A minibinder for an LprI family lysozyme inhibitor

A site that mixes exposed backbone with nonpolar side chains poses a double problem: a partner must cover the greasy surface while compensating polar groups for the water they lose. The lysozyme inhibitor LprI family protein of Photobacterium kishitanii presents such a site, where a glycine-rich loop runs into a helix bearing valine, isoleucine and tyrosine. All structures and changes in binding described here are predictions, not measurements.

Target: MSKVYLFFLLLICFKSIASNNPCDTENGGVIAGYNCVNNKIIIAEKKLDKSYKEALLRINDESPKLITEFNFAQKEWRKYKDAECDFIGKSATDSPWQGVQIKECQLNMILLRAKYIDSVYFG

Starting binder, 80 residues: SLSPDEIRAIRIAEKLKKGEATDEDLDELAELLAILYSKQSGAPTAEQLKASVKNSDGNYDQEKAKEDFVSGVINYLLSQ

Folding the sequences together gives this model.
């Protein structure tokens, strides 16, 4: 059977399925919610990357010797985020939504970090 | 090119969209989705996938399974 034929059949079905809210964890199944939160994380990581790079420019202009300390702080923040969200996930071990809860924790922490970095003066 | 697991997942998803999937088909599709997503961090297990689309009586909610599993196959393929 042609792989192109199989792929086109699924694309037609995709339009019919896409009318649902995949992040609705109360009324949907787990894999749609998992994919939706992961897509939001991709966007949030780009926002954080932009905020972080712009902060590096400000630090380089004002206090270039602190670039190493800023990079170290960000590295430690990522370790903290992973540890905290892993802890949250372990509290939900028996839940089908465990992975979604881990990802929602990560999403929230990424957005808060970007907001913090945008708002803090480095001088 | 599609792997044997991807081809089988697509075929079961087509049956499910038509309302023709048996409970055994849904069990198999959940196992396939768990395999396909297994490299992603925090991906649901086959047991979690099955549980998330079952009613409180333990039977599959066919519409919920269709919406979740078919979109799961499509999103996996689009991410490749």

At the outset, binder L33, Y37 and L49 gather around target I31, and the loop after the binder's second helix lies against target Y34. Each candidate makes replacements in the running best, initially this starting binder, and is compared with it.

The first candidate, A13G, removes a methyl group in the binder's first helix that has no lasting contact with the target. It makes for an essentially unchanged binder in the prediction and is not kept. Glycine forms no steady contact either, which probably explains the indifference.

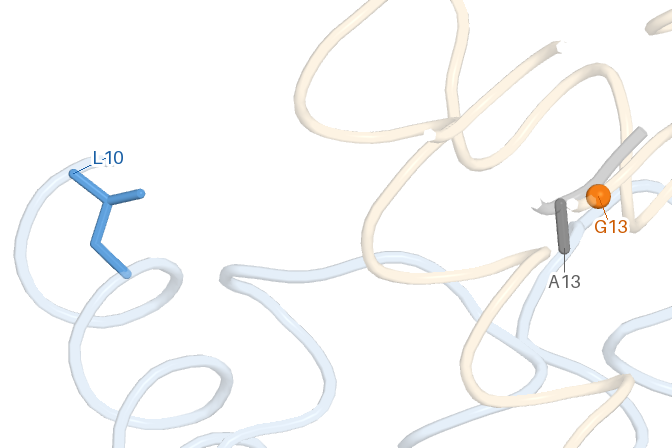
A13G near target L10, with the old side chain in gray, the new in orange and the target in blue. Only one of the repeated predictions is pictured each time, with dashes for its possible hydrogen bonds; the text follows the consensus of the predictions, so the two can differ.

Q40L+S41P+A43G+S52A alters three loop residues that meet target Y34, with S41 also reaching target K103, and a serine that hydrogen-bonds to the backbone of target V30. Afterward, the predicted affinity is far lower. No reliable bound arrangement emerges. Proline and glycine may distort the loop, and alanine lacks the serine hydroxyl, but these effects cannot be separated.

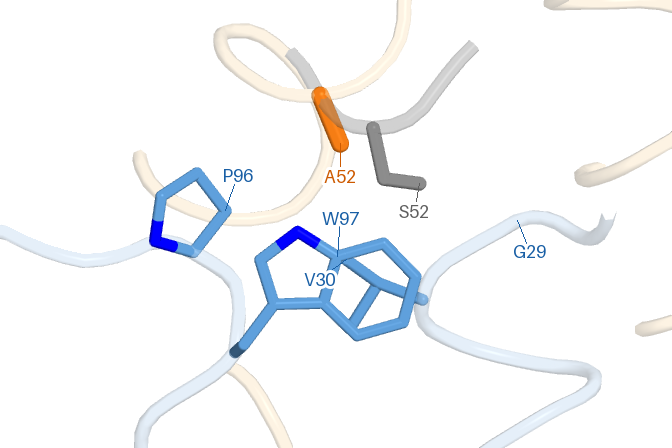
S52A beside target G29, V30, P96 and W97.

E14S shortens a first-helix glutamate that only grazes target L6 and L9. The calculations indicate that it strongly disfavors complex formation. The binder can no longer be placed with confidence, a result that such marginal contacts do not explain.

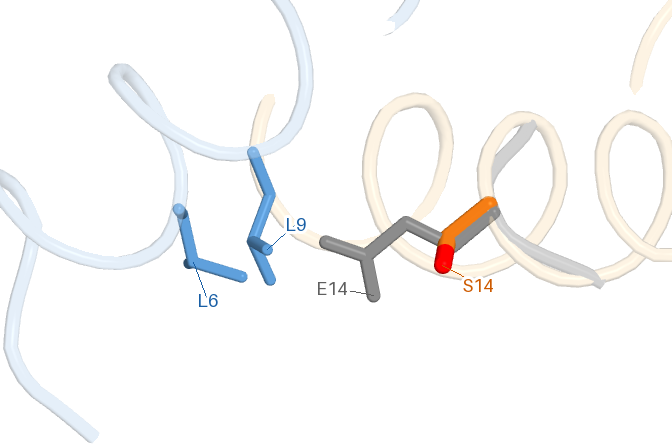
E14S, laid onto the earlier pose, near target L6 and L9.

E14R reverses the charge of the same glutamate near target L6 and L9. The modelled interaction is largely undisturbed, and the running best stands. Arginine finds no steady partner, so a negative charge appears unnecessary here. Both long residues favor helices more than serine does, which may matter.

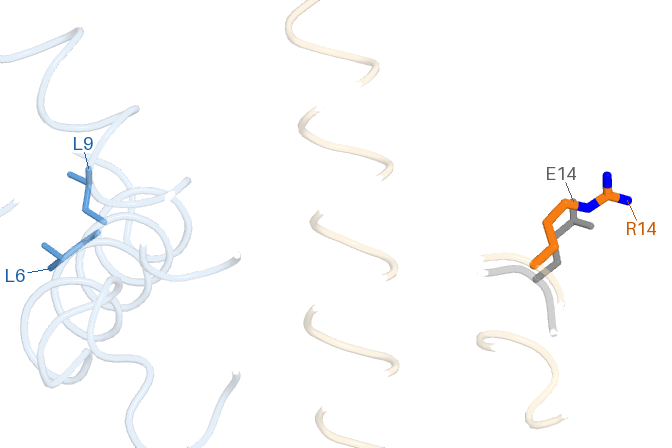
E14R near target L6 and L9.

In R11V+Y37F+Q48L+L78I, the original R11 has no steady contact, while Y37 covers target I31 and Y34 and hydrogen-bonds to N35. Binder Q48 bonds to target Q98 and the S95 backbone, and binder L78 rests on target F14. The set makes for a far worse predicted binder, with no dependable placement. Removing hydrogen-bonding groups at positions 37 and 48 is a plausible cause.

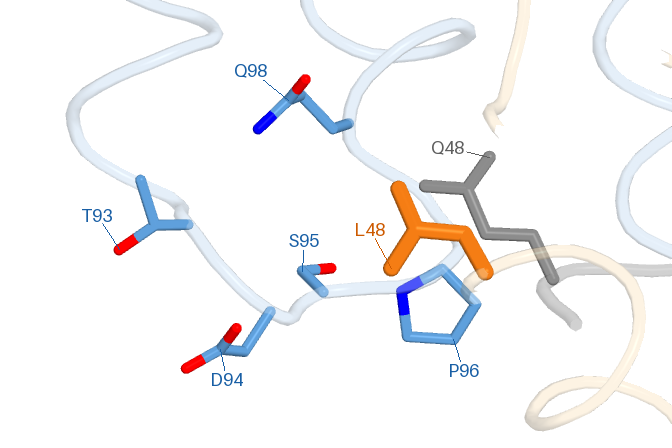
Q48L beside target S95, P96 and Q98.

K66L+E67Y+V70I+L77F changes the fourth helix, where K66 and E67 lack steady partners, V70 touches target I17 and L77 brushes target L10. After these replacements the predicted affinity is higher, and all four enter the running best. L66 and Y67 now meet target I17, and Y67 also lies against target N27, G28 and A32 and bonds to the N21 backbone. Binder I70 meets target F14, F77 skims target K3, and L78 gains target F7. Broader nonpolar coverage probably helps, though no single replacement can be credited.

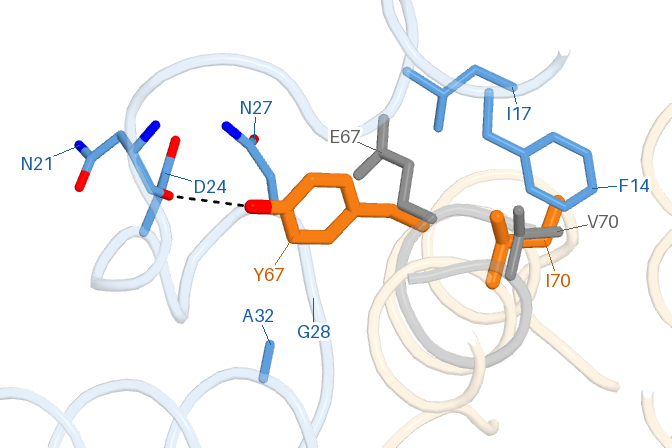
E67Y+V70I among target F14, I17, N21, N27, G28 and A32.

D68E lengthens an aspartate that hydrogen-bonds to the backbone of target G29, I31 and A32. The calculations indicate that it strongly disfavors complex formation. No clear binding mode remains. Aspartate seems to cap the free amide groups at the start of the target helix, and an extra methylene would put the same charge out of position.

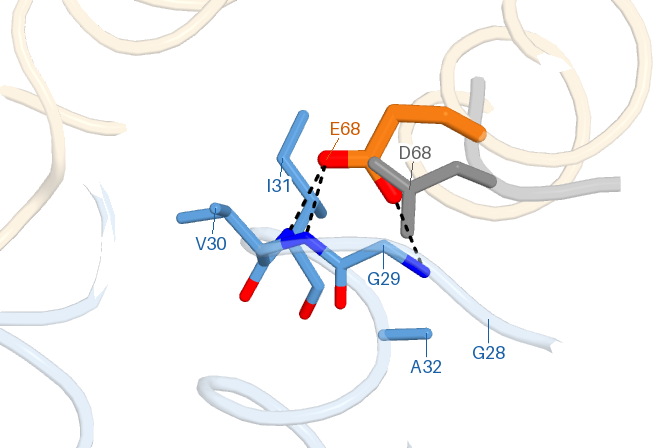
D68E at target residues G28 through A32.

K17E+Q48E+F77L+L78K replaces a lysine now without steady contact, the glutamine bonded to target S95 and Q98, and residues near target K3 and F7. Due to this set, the modelled interaction is undermined. E17 reaches target F14, L77 grazes target L10 and K78 stays on target F7, while E48 retains only target P96. The altered polar contacts at position 48 may contribute.

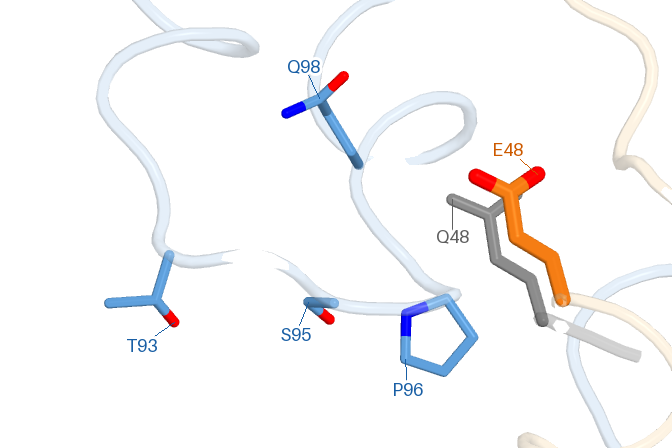
Q48E, one of the set, beside target S95, P96 and Q98.

A43G+S52A+N55D+D68E involves A43 at target Y34, S52 and D68 on the backbone around target V30, and N55, which has no steady partner. It makes for a far worse binder in the prediction. The complex is ill defined, and D68E, already damaging alone, could suffice to explain that.

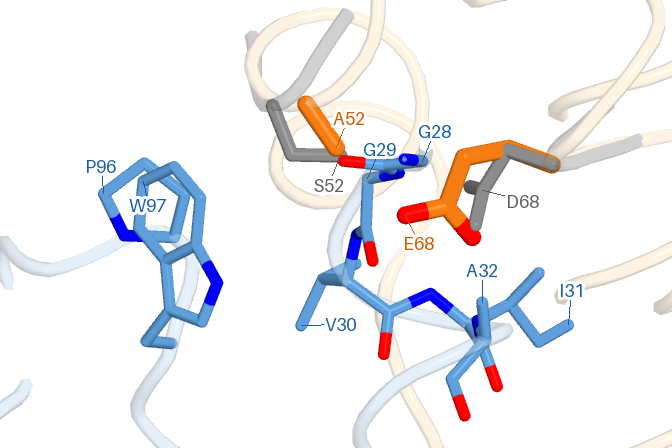
D68E+S52A, laid onto the earlier pose, near target G28 through A32, P96 and W97.

Q48E alone turns the amide bonded to target S95 and Q98 into a carboxylate. The predicted affinity is lower. E48 still touches target P96 but forms neither hydrogen bond, and binder L78 loses target F7. Glutamate cannot donate hydrogen bonds, and its charge is probably costly to shield from water here.

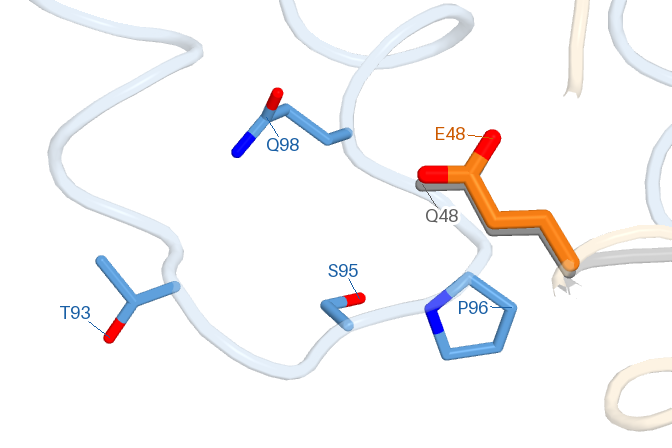
Q48E beside target T93, S95, P96 and Q98.

G42L adds a side chain to a loop glycine that scarcely reaches target Y34, G99 and I102. The calculations indicate that it favors complex formation, and it joins the running best. Leucine settles against target I102 and K103, probably burying nonpolar surface that glycine leaves open. The gain comes even though binder Q48 loses its bond to target Q98.

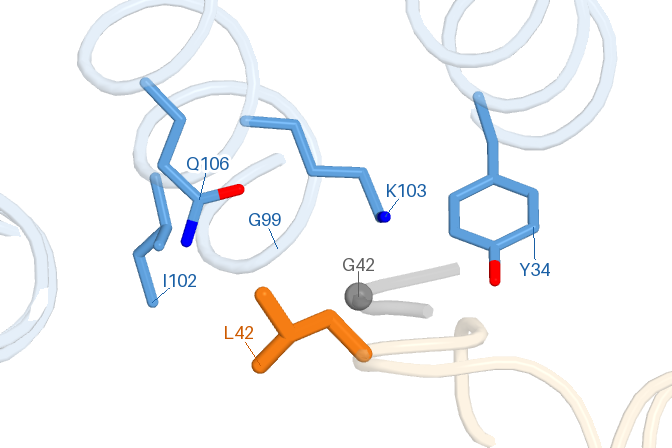
G42L among target Y34, G99, I102, K103 and Q106.

K17M+Y37S+L42W+I74R replaces that leucine on target I102 and K103, the tyrosine on target I31, Y34 and N35, and two residues currently without steady contacts. The modelled interaction is severely undermined, leaving the binder's position uncertain. Serine may leave a gap and tryptophan may crowd the loop, but neither is tested alone.

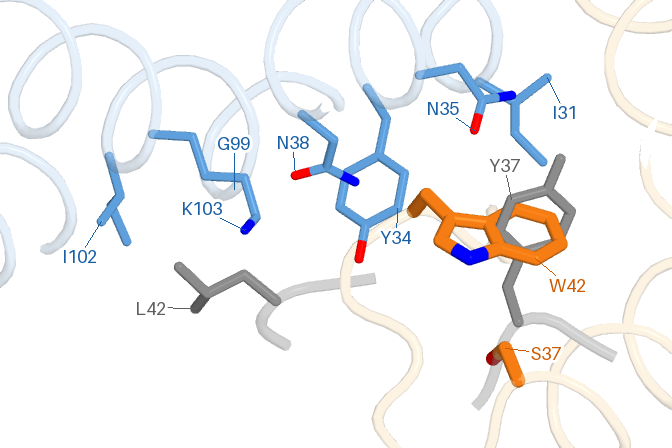
L42W+Y37S, laid onto the earlier pose, near target I31, Y34, N35, I102 and K103.

Q40V puts a branched residue in place of a loop glutamine resting on target Y34. It makes for a worse predicted binder. Valine keeps that contact and adds a backbone hydrogen bond to Y34, while binder S41 gains a bond to target K103. The contacts do not account for the decline.

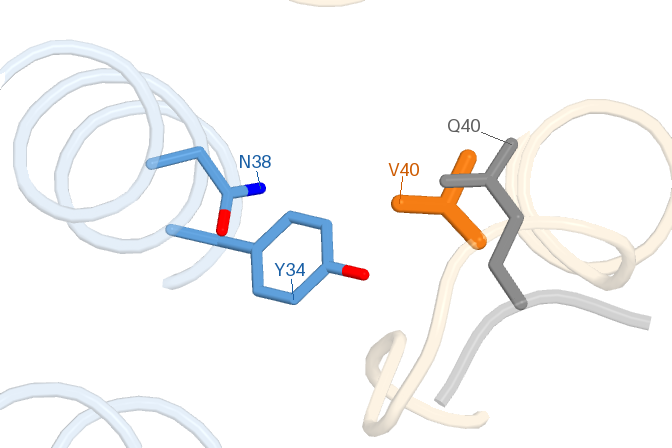
Q40V beside target Y34 and N38.

Q48S+L49I+K64F+N75E changes residues that touch, respectively, target P96, the V30 and I31 pair, G28 and N35. Afterward, the computed affinity is lower. F64 moves to target E26 and N27 while the other three keep their partners. The binder also shifts, losing A43's packing against target Y34 and D68's bond to target V30, which may explain the cost.

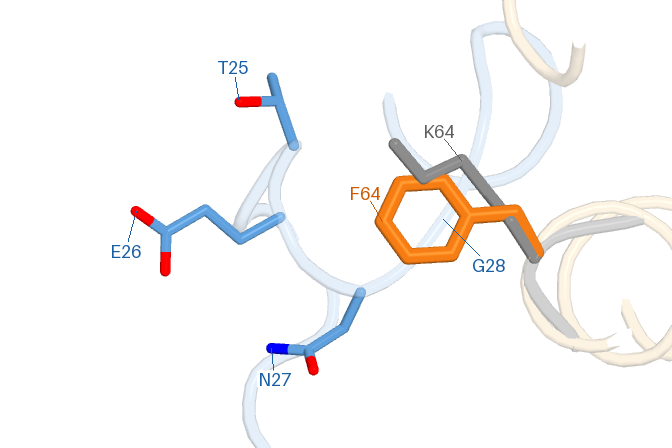
K64F near target T25 through G28, with the old binder laid onto the new pose.

Y37E+S41T+E63N+I74G replaces the tyrosine spanning target I31, Y34 and N35, a serine whose backbone bonds to target Y34, a glutamate skimming target N27 and an isoleucine without steady contact. The calculations indicate that the set strongly disfavors complex formation. No trustworthy complex results. A charge beside nonpolar target I31 and a glycine within a helix are both possible liabilities.

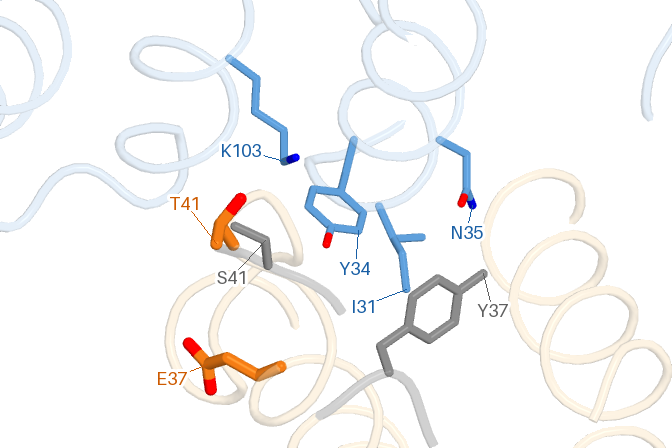
Y37E+S41T, laid onto the earlier pose, near target I31, Y34, N35 and K103.

A43G trims an alanine that both presses on target Y34 and bonds to it through the backbone. Due to this one replacement, the modelled interaction is greatly undermined. The hydrogen bond survives but the packing disappears, suggesting that the methyl group matters as a contact, a restraint on the loop, or both.

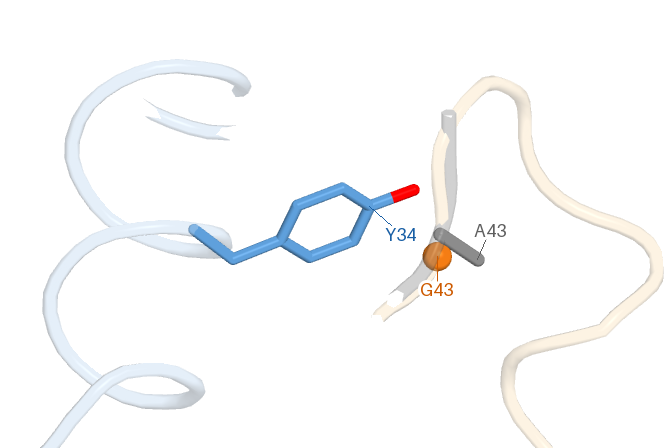
A43G beside target Y34.

Y37K exchanges the ring lying across target I31, Y34 and N35 for a flexible, charged chain. It makes for a far worse predicted binder, with no settled position on the target. Like serine and glutamate, lysine presumably cannot supply the tyrosine's broad, flat surface.

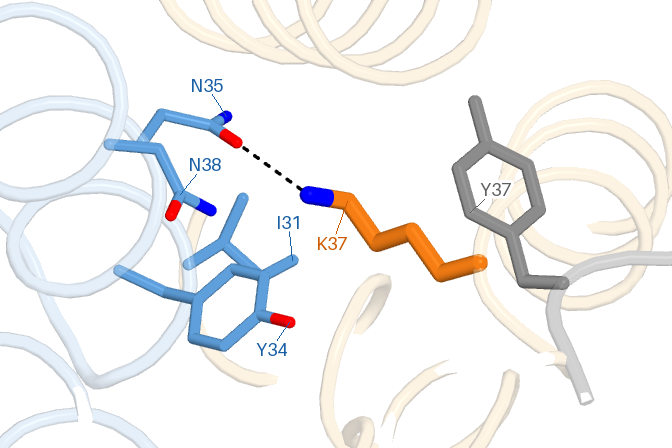
Y37K beside target I31, Y34, N35 and N38.

The best design overall carries G42L+K66L+E67Y+V70I+L77F and is predicted to bind better than the start, with a confidently modelled interface.

Final binder: SLSPDEIRAIRIAEKLKKGEATDEDLDELAELLAILYSKQSLAPTAEQLKASVKNSDGNYDQEKALYDFISGVINYFLSQ

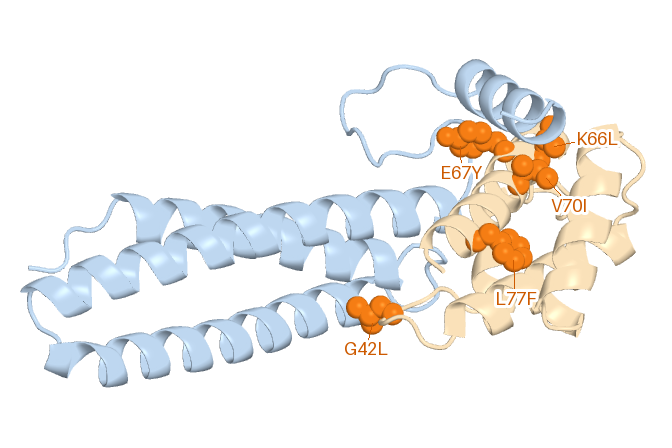
The final complex, with the target in pale blue, the binder in pale orange and side chains that differ from the start as orange spheres.

For this target, the predictions favor a binder that fits closely around the start of the helix bearing V30, I31 and Y34. They call for aspartate at binder position 68 to meet the exposed backbone, tyrosine at 37 to cover the helix and bond to target N35, and alanine at 43 against target Y34. Leucine at 42 extends the interface to target I102 and K103, and glutamine is preferred to valine at 40 and to glutamate at 48. The larger or less polar residues on the fourth helix are supported only as a group, of which Y67 alone keeps steady contacts in the final complex. The changes to avoid are lengthening residue 68, putting a charge at 37 or 48, removing the methyl group at 43 and placing serine at 14.